# Mutations in an antibody Fv modelled against a DUF1902 protein

A methionine, next to an aspartate on an exposed strand, marks this site on the DUF1902 domain-containing protein of Actinophytocola sp. Around it lie valines, leucines and further acidic residues.

Target: MNVTVTRDDGLWVAVAEGLPEGVVGAMDYEHFSDLHAEFPDFLADLLDRDPGPIEWRYEIKSWRPSGNAIGRTP

Starting Fv: VH: QVQLQQSGAELMKPGASVKISCKATGYTFTDHKLAWVKQRPGHGLEWIGEIDPEDGDTNYNEKFKGKATFTADTSSNTAYMQLSSLTSEDSAVYYCARYKAPTTRLAYWGQGTTLTVSS VL: DIQMTQTTSSLSASLGDRVTISCRASQDIKKNLNWYQQKPDGTVKLLIYYTSRLQSGVPSRFSGSGSGTDYSLTISNLEQEDIATYFCQQVFKYPFTFGGGTKLEIK

Predicted structure:
Amino acid sequence: MNVTVTRDDGLWVAVAEGLPEGVVGAMDYEHFSDLHAEFPDFLADLLDRDPGPIEWRYEIKSWRPSGNAIGRTP
Amino acid sequence: QVQLQQSGAELMKPGASVKISCKATGYTFTDHKLAWVKQRPGHGLEWIGEIDPEDGDTNYNEKFKGKATFTADTSSNTAYMQLSSLTSEDSAVYYCARYKAPTTRLAYWGQGTTLTVSS
Amino acid sequence: DIQMTQTTSSLSASLGDRVTISCRASQDIKKNLNWYQQKPDGTVKLLIYYTSRLQSGVPSRFSGSGSGTDYSLTISNLEQEDIATYFCQQVFKYPFTFGGGTKLEIK
Repeated sequence: MNVTVTRDDGLWVAVAEGLPEGVVGAMDYEHFSDLHAEFPDFLADLLDRDPGPIEWRYEIKSWRPSGNAIGRTP
Repeated sequence: QVQLQQSGAELMKPGASVKISCKATGYTFTDHKLAWVKQRPGHGLEWIGEIDPEDGDTNYNEKFKGKATFTADTSSNTAYMQLSSLTSEDSAVYYCARYKAPTTRLAYWGQGTTLTVSS
Repeated sequence: DIQMTQTTSSLSASLGDRVTISCRASQDIKKNLNWYQQKPDGTVKLLIYYTSRLQSGVPSRFSGSGSGTDYSLTISNLEQEDIATYFCQQVFKYPFTFGGGTKLEIK
């Protein structure tokens, strides 16, 4: 299951694709560790089943490029 | 600092069309979807639909297809809702609202625009 | 479409009271429920999302609970500024429908 992770509005945001028609699979978290710990359970509730393996994709929006550090300037 | 400023009250005749604006400030306009919400006295709130200003993609409540049309002008950071073929049932307060991040909660609301349709 | 019902349209309570406002969905919405406050001047504010998560800046006397089809908003230690109409909204499936609202008055 594909999940895109972004940093937006000061939050960590996860958005899943491949959900049933009309179902929105998006949630935000204050801490990145909470996203990884909790988002799979959120998806399981939406689907009434285990979401299976999650492919995490990371997209950088409106950030200046900086080494490997997200949210840091070089 | 996110602000949504809506256009002023409108008094319209049946059969006319009206365009309500929602000017966004305090964030990157193309990064977030906007929703439109209708409130009639005694009928609560109705979700009309949403627009993604990045590509103009829209999702309408089926009840409002053919009634409401959303556009977004990225040069002025302004979203628009046009209501066509007005009837007394269109008399309401209309809100624009922005989702928090690409999620489903409407964290920022405009002040509302009152539309009165009368003969 | 998922219908949202707030059977209590108007509620009176005293300052300092604990008030509970109910919301029922026509089908399981998997806790995808938000609560909004509309002040008498028309100003709308998000209070709670995903049943029980408090929006930033909202006082902790507001709390939410529920699952499946049955949800509630609780206001503890009611204050004068809590005079408003409260709306639930499901965000499980499009279209994102609202409840009819519950108007809270201080007696």

All structures and binding effects come from computation, and are presumably reasonable estimates rather than measurements. Numbering is sequential along each chain. Antibody residues are labelled VH or VL, and each variant is made from, and compared with, the best design so far, the incumbent.

## VL Lys30→His and Tyr50→Arg

VL Lys30 lies against target Asp45 and Leu46 and pairs with Asp48, while VL Tyr50 covers target Met27 and Phe42. The variant is a poorer predicted binder. VL Arg50 gains a salt bridge to target Asp45, but VL His30 loses the one to Asp48, leaving that carboxylate near VL Asp28, a probable source of repulsion.

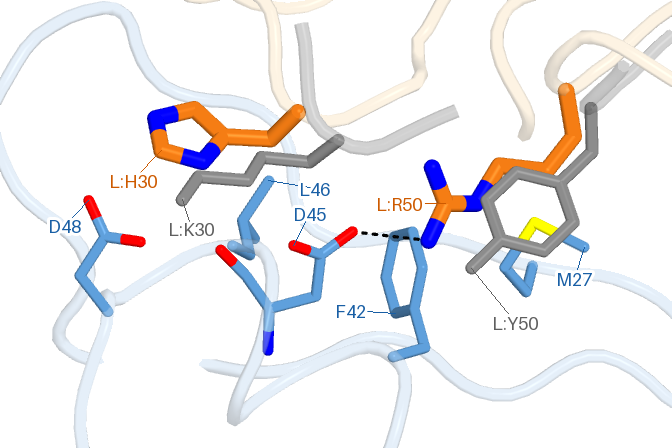
VL Lys30→His and Tyr50→Arg beside target Met27, Phe42, Asp45 and Asp48, with old side chains gray, new ones orange and target residues blue. Only one of the repeated predictions is pictured each time, with dashes for its possible hydrogen bonds; the description keeps to bonds found in a majority of the models.

## VL Lys30→Arg and Phe92→Ile

VL Lys30 again pairs with target Asp48, and VL Phe92 rests on target Val23 and Leu46. The result is a far poorer predicted binder. It cannot be placed reliably on the target, so contacts offer no explanation.

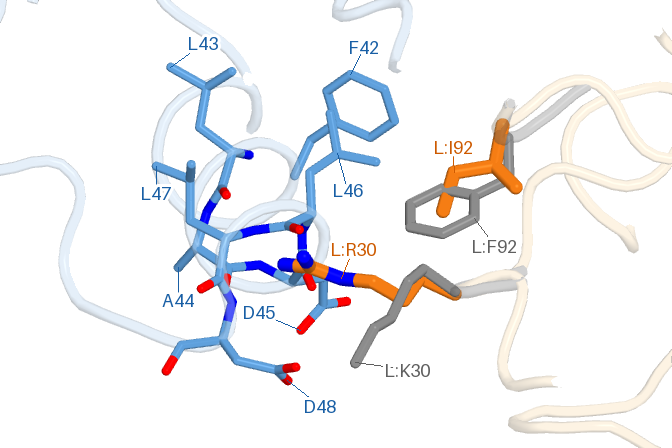
VL Lys30→Arg and Phe92→Ile, superposed on the incumbent's pose, near target Asp45, Leu46 and Asp48.

## VH His32→Tyr and Pro102→Ser

VH His32 hydrogen-bonds to target Asp8, and VH Pro102 contacts target Asp8, Val13 and Val15. This variant is a better predicted binder and becomes the incumbent. VH Tyr32 bonds to target Asp8 and the Asp9 backbone, VH Ser102 bonds to Asp8 through backbone and side chain, and VH Lys100 gains a salt bridge to Asp9. Added donors plausibly suit these carboxylates.

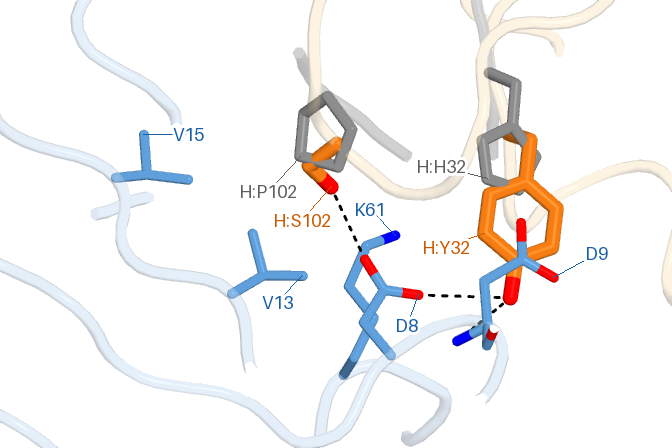
VH His32→Tyr and Pro102→Ser with target Asp8, Asp9, Val13 and Val15.

## VH Tyr32→Glu, VL Lys30→Tyr and Tyr49→Ala

VH Tyr32 bonds to target Asp8 and Asp9, VL Lys30 pairs with target Asp48, and framework VL Tyr49 grazes target Asp28. Together the mutations give a poorer predicted binder. VH Glu32 brings negative charge to target Asp8 and Asp9, and both VH Lys100 and VL position 30 lose salt bridges, suggesting an electrostatic penalty.

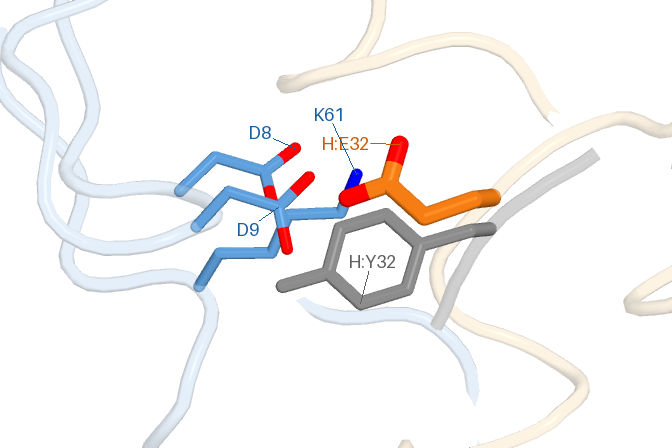
VH Tyr32→Glu with target Asp8, Asp9 and Lys61.

## VL Arg53→Phe and Phe96→Met

VL Arg53 contacts target Met27, the Asp28 backbone and, through a salt bridge, Glu38. VL Phe96 touches target Val24. The variant is a poorer predicted binder. Both replacements keep their nonpolar contacts, so the arginine's lost polar bonds are a likely cost.

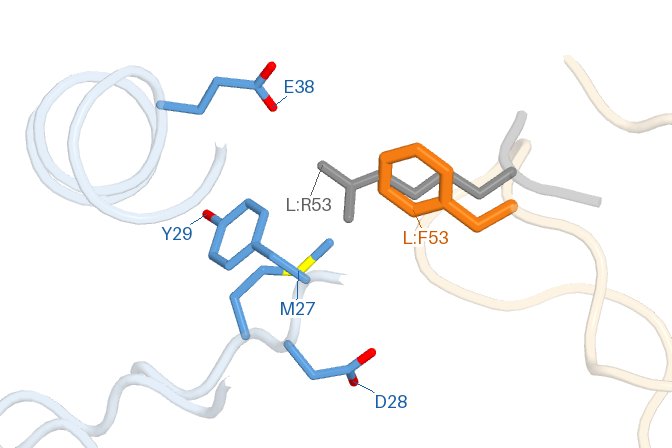
VL Arg53→Phe with target Met27, Asp28 and Glu38.

## VH Tyr99→Leu and Arg105→Asn

VH Tyr99 only brushes target Asp9, whereas VH Arg105 forms a salt bridge with target Asp28. A poorer predicted binder results. Neither new residue holds a contact. VH Lys100 picks up target Asp28 but loosens its hold on Asp9, apparently an incomplete compensation.

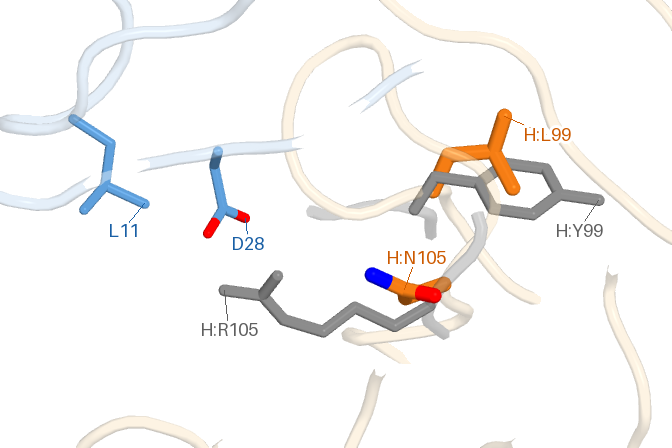
VH Tyr99→Leu and Arg105→Asn near target Leu11 and Asp28.

## VH Lys100→Leu and Ala101→Gly

VH Lys100 bonds to target Asp9 and lies against Leu11, while VH Ala101 touches target Asp8 and bonds to Asp9 through its backbone. The pair yields a poorer predicted binder. VH Leu100 still touches target Asp9 and Leu11 but forms no polar bonds, and VH Ser102 loses its backbone bond to Asp8. In this loop, polar bonds seem to be surrendered for little new packing.

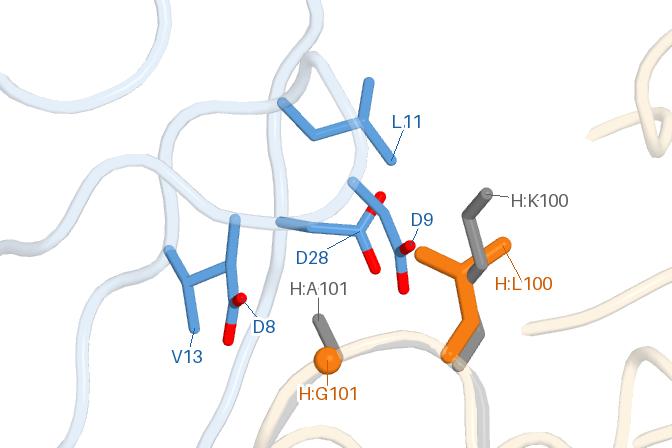
VH Lys100→Leu and Ala101→Gly with target Asp8, Asp9, Leu11 and Val13.

## VL Phe92→Leu and Phe96→Tyr

VL Phe92 covers target Val23 and Leu46 and shares a backbone hydrogen bond with Val24, which VL Phe96 also touches. This is a much poorer predicted binder. Both replacements make only glancing contact, and VL Lys93 and Tyr94 lose their contacts with the target valines, as though the whole loop were unseated.

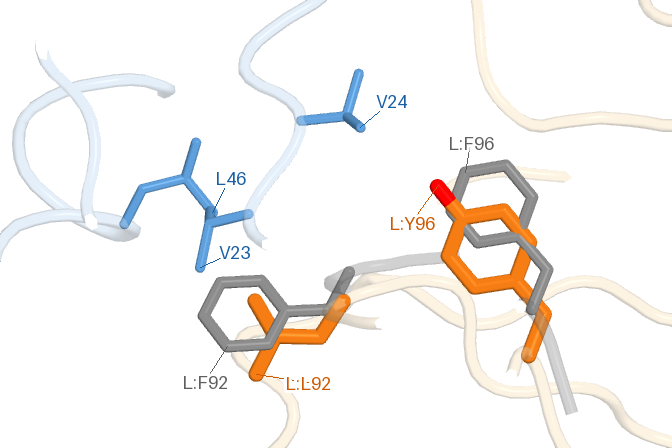
VL Phe92→Leu and Phe96→Tyr with target Val23, Val24 and Leu46.

## VH Tyr32→His and VL Val91→Thr

VH Tyr32, bonded to target Asp8 and Asp9, reverts to histidine, and VL Val91 skims target Val24. The variant is a better predicted binder, and both mutations are kept. VH His32 merely touches target Asp9, VL Thr91 stays peripheral, and VH Thr103 regains target Met27. These contacts do not clearly explain the gain.

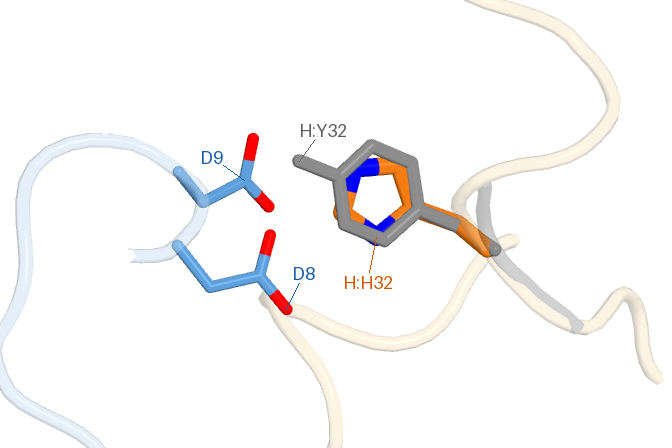
VH Tyr32→His with target Asp8 and Asp9.

## VL Lys30→Arg and Phe92→Tyr

VL Lys30 pairs with target Asp48, and VL Phe92 engages target Val23, Val24 and Leu46. The outcome is a poorer predicted binder. Those interactions all persist, leaving the cause unclear.

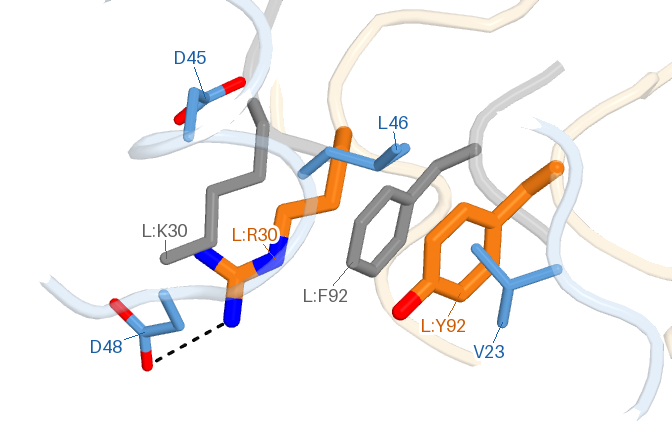
VL Lys30→Arg and Phe92→Tyr with target Val23, Asp45, Leu46 and Asp48.

## VH Tyr99→Phe, Lys100→Ser and Arg105→Asn

VH Tyr99 grazes target Asp9, VH Lys100 contacts target Asp9 and Leu11, and VH Arg105 pairs with target Asp28. These mutations make a far poorer predicted binder. None of the replacements has a firm contact, and VH Ala101 and Ser102 lose backbone bonds to target Asp9 and Asp8. Short, neutral side chains probably leave the loop underanchored.

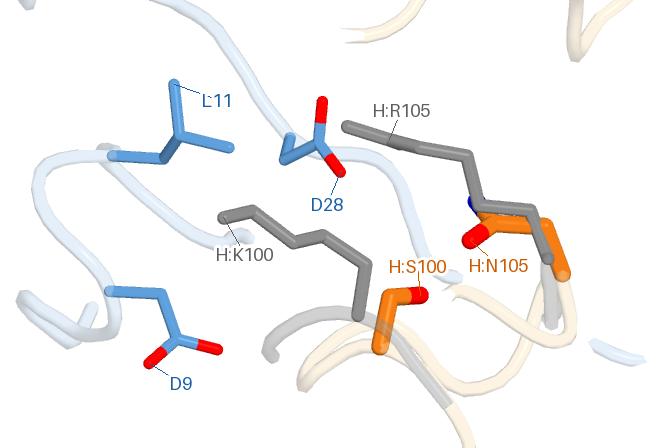
VH Lys100→Ser and Arg105→Asn with target Asp9, Leu11 and Asp28.

## VL Tyr49→Trp, Phe92→Ser and Tyr94→Asn

VL Tyr49 brushes target Asp28. VL Phe92 and Tyr94 cover target Gly22 to Val24 and Leu46, each making a backbone hydrogen bond. The variant is a much poorer predicted binder. VL Trp49 reaches target Met27 and Asp28, but VL Ser92 and Asn94 lose both packing and backbone bonds, presumably being too small and polar for this greasy patch.

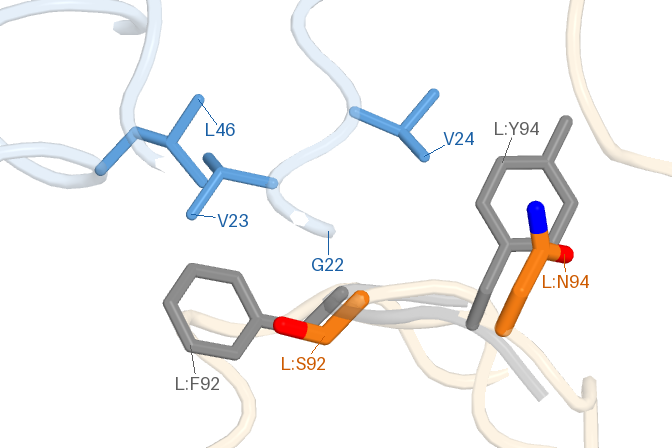
VL Phe92→Ser and Tyr94→Asn with target Gly22, Val23, Val24 and Leu46.

## VH Lys100→Leu, Ala101→Gly and Ser102→Lys

VH Lys100 and Ala101 hydrogen-bond to target Asp9, the lysine also touching Leu11, and VH Ser102 bonds to target Asp8. The combination is a better predicted binder and is carried forward. VH Leu100 now spreads across target Asp8, Asp9, Leu11, Val13 and Asp28, and VH Asp31 pairs with target Lys61, despite nearing Asp8. VH Gly101 and Lys102 scarcely meet the target.

The loop seems to exchange hydrogen bonds for broader packing. VH Leu100 and Gly101 fared differently before, but VH position 32 and VL position 91 have also changed since, so VH Lys102 cannot take sole credit.

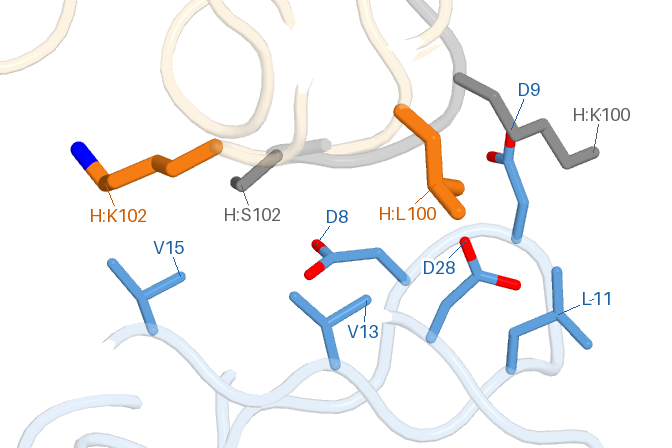
VH Lys100→Leu and Ser102→Lys with target Asp8, Asp9, Leu11, Val13, Val15 and Asp28.

## VH Leu100→His, VL Lys30→His and Tyr94→Thr

VH Leu100 spans target Leu11, Val13 and nearby aspartates, VL Lys30 pairs with target Asp48, and VL Tyr94 covers target Gly22 and Val24. A far poorer predicted binder emerges. VH His100 bonds to the target Asp8 backbone but leaves Val13, VL His30 forfeits the salt bridge, and VL Thr94 keeps only its backbone bond. These losses probably accumulate.

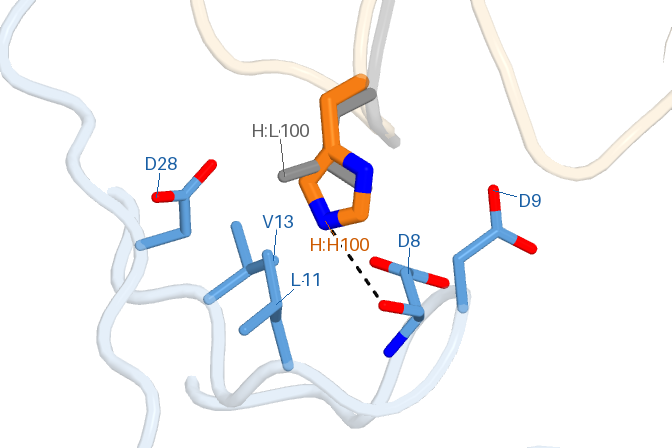
VH Leu100→His with target Asp8, Asp9, Leu11, Val13 and Asp28.

## VL Tyr50→Lys and Tyr94→Leu

VL Tyr50 lies on target Met27 and Phe42, and VL Tyr94 on target Gly22 and Val24. The variant is a comparable predicted binder, and the incumbent stays. VL Lys50 trades target Phe42 for a bond to the Ala26 backbone. VL Leu94 retains target Val24 and the backbone bond to Gly22, suggesting that an aliphatic side chain can suffice there.

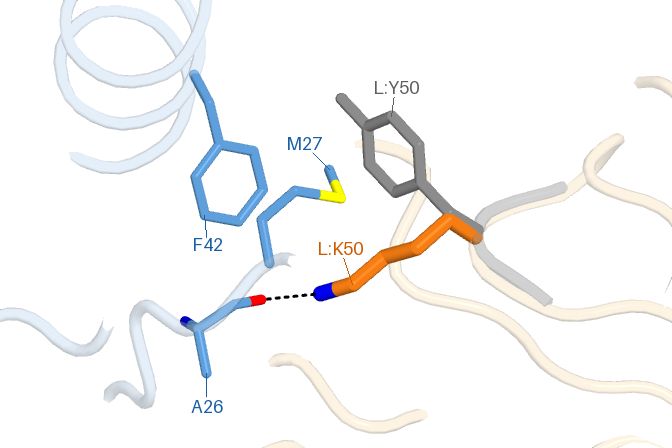
VL Tyr50→Lys with target Ala26, Met27 and Phe42.

## VH Tyr99→Gly, VL Lys30→Arg and Asn32→Val

VH Tyr99 has no lasting contact, VL Lys30 pairs with target Asp48, and VL Asn32 grazes target Phe42 and Leu46. This variant is a poorer predicted binder. VL Arg30 keeps the salt bridge and VL Val32 remains marginal, but VH Thr103 and Thr104 lose target Val13 and Val24, perhaps because glycine loosens their loop.

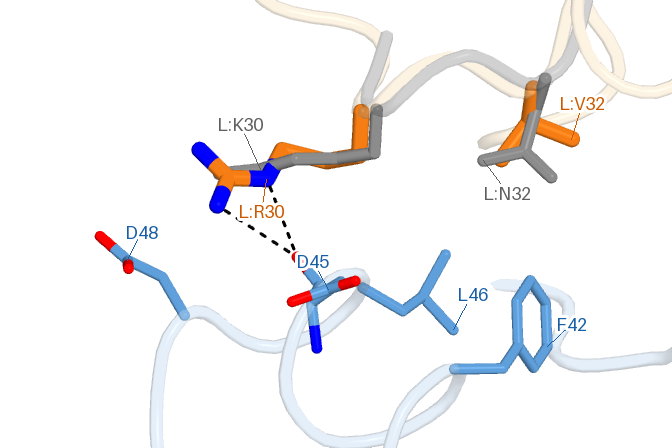
VL Lys30→Arg and Asn32→Val with target Phe42, Asp45, Leu46 and Asp48.

## The resulting design and the target's preferences

The best design carries VH Lys100→Leu, Ala101→Gly and Pro102→Lys with VL Val91→Thr. It is a far better predicted binder than the start, with a confidently modelled interface.

Final Fv: VH: QVQLQQSGAELMKPGASVKISCKATGYTFTDHKLAWVKQRPGHGLEWIGEIDPEDGDTNYNEKFKGKATFTADTSSNTAYMQLSSLTSEDSAVYYCARYLGKTTRLAYWGQGTTLTVSS VL: DIQMTQTTSSLSASLGDRVTISCRASQDIKKNLNWYQQKPDGTVKLLIYYTSRLQSGVPSRFSGSGSGTDYSLTISNLEQEDIATYFCQQTFKYPFTFGGGTKLEIK

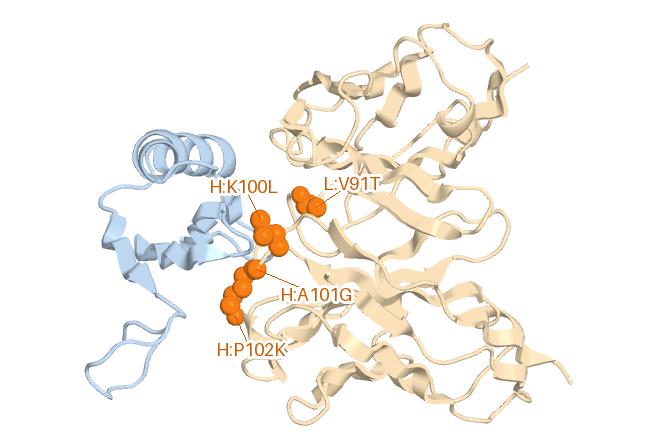
The final complex, with the target pale blue, the Fv pale orange and side chains differing from the start as orange spheres.

The predictions favor nonpolar cover for the target's hydrophobic patches. VL Phe92 serves target Val23 and Leu46, tyrosine or leucine at VL 94 and VL Phe96 serve Val24, and VL Tyr50 covers Met27 and Phe42, although lysine appears tolerable there. VH Leu100 suits target Leu11 and Val13 when accompanied by VH Gly101 and Lys102, with VH Thr103 and Thr104 extending the contact.

At the acidic rim they favor positive charge: VH Arg98 at target Asp9, VH Arg105 and VL Arg53 around Asp28, and VL Lys30 at Asp48, where even arginine appears only in poorer variants. Because mutations always came in groups, these assignments are inferences. The predictions argue against replacing VL Phe92, placing small polar residues at VL 94 or VH 100, removing the rim's basic residues, and putting glutamate at VH 32 beside target Asp8 and Asp9.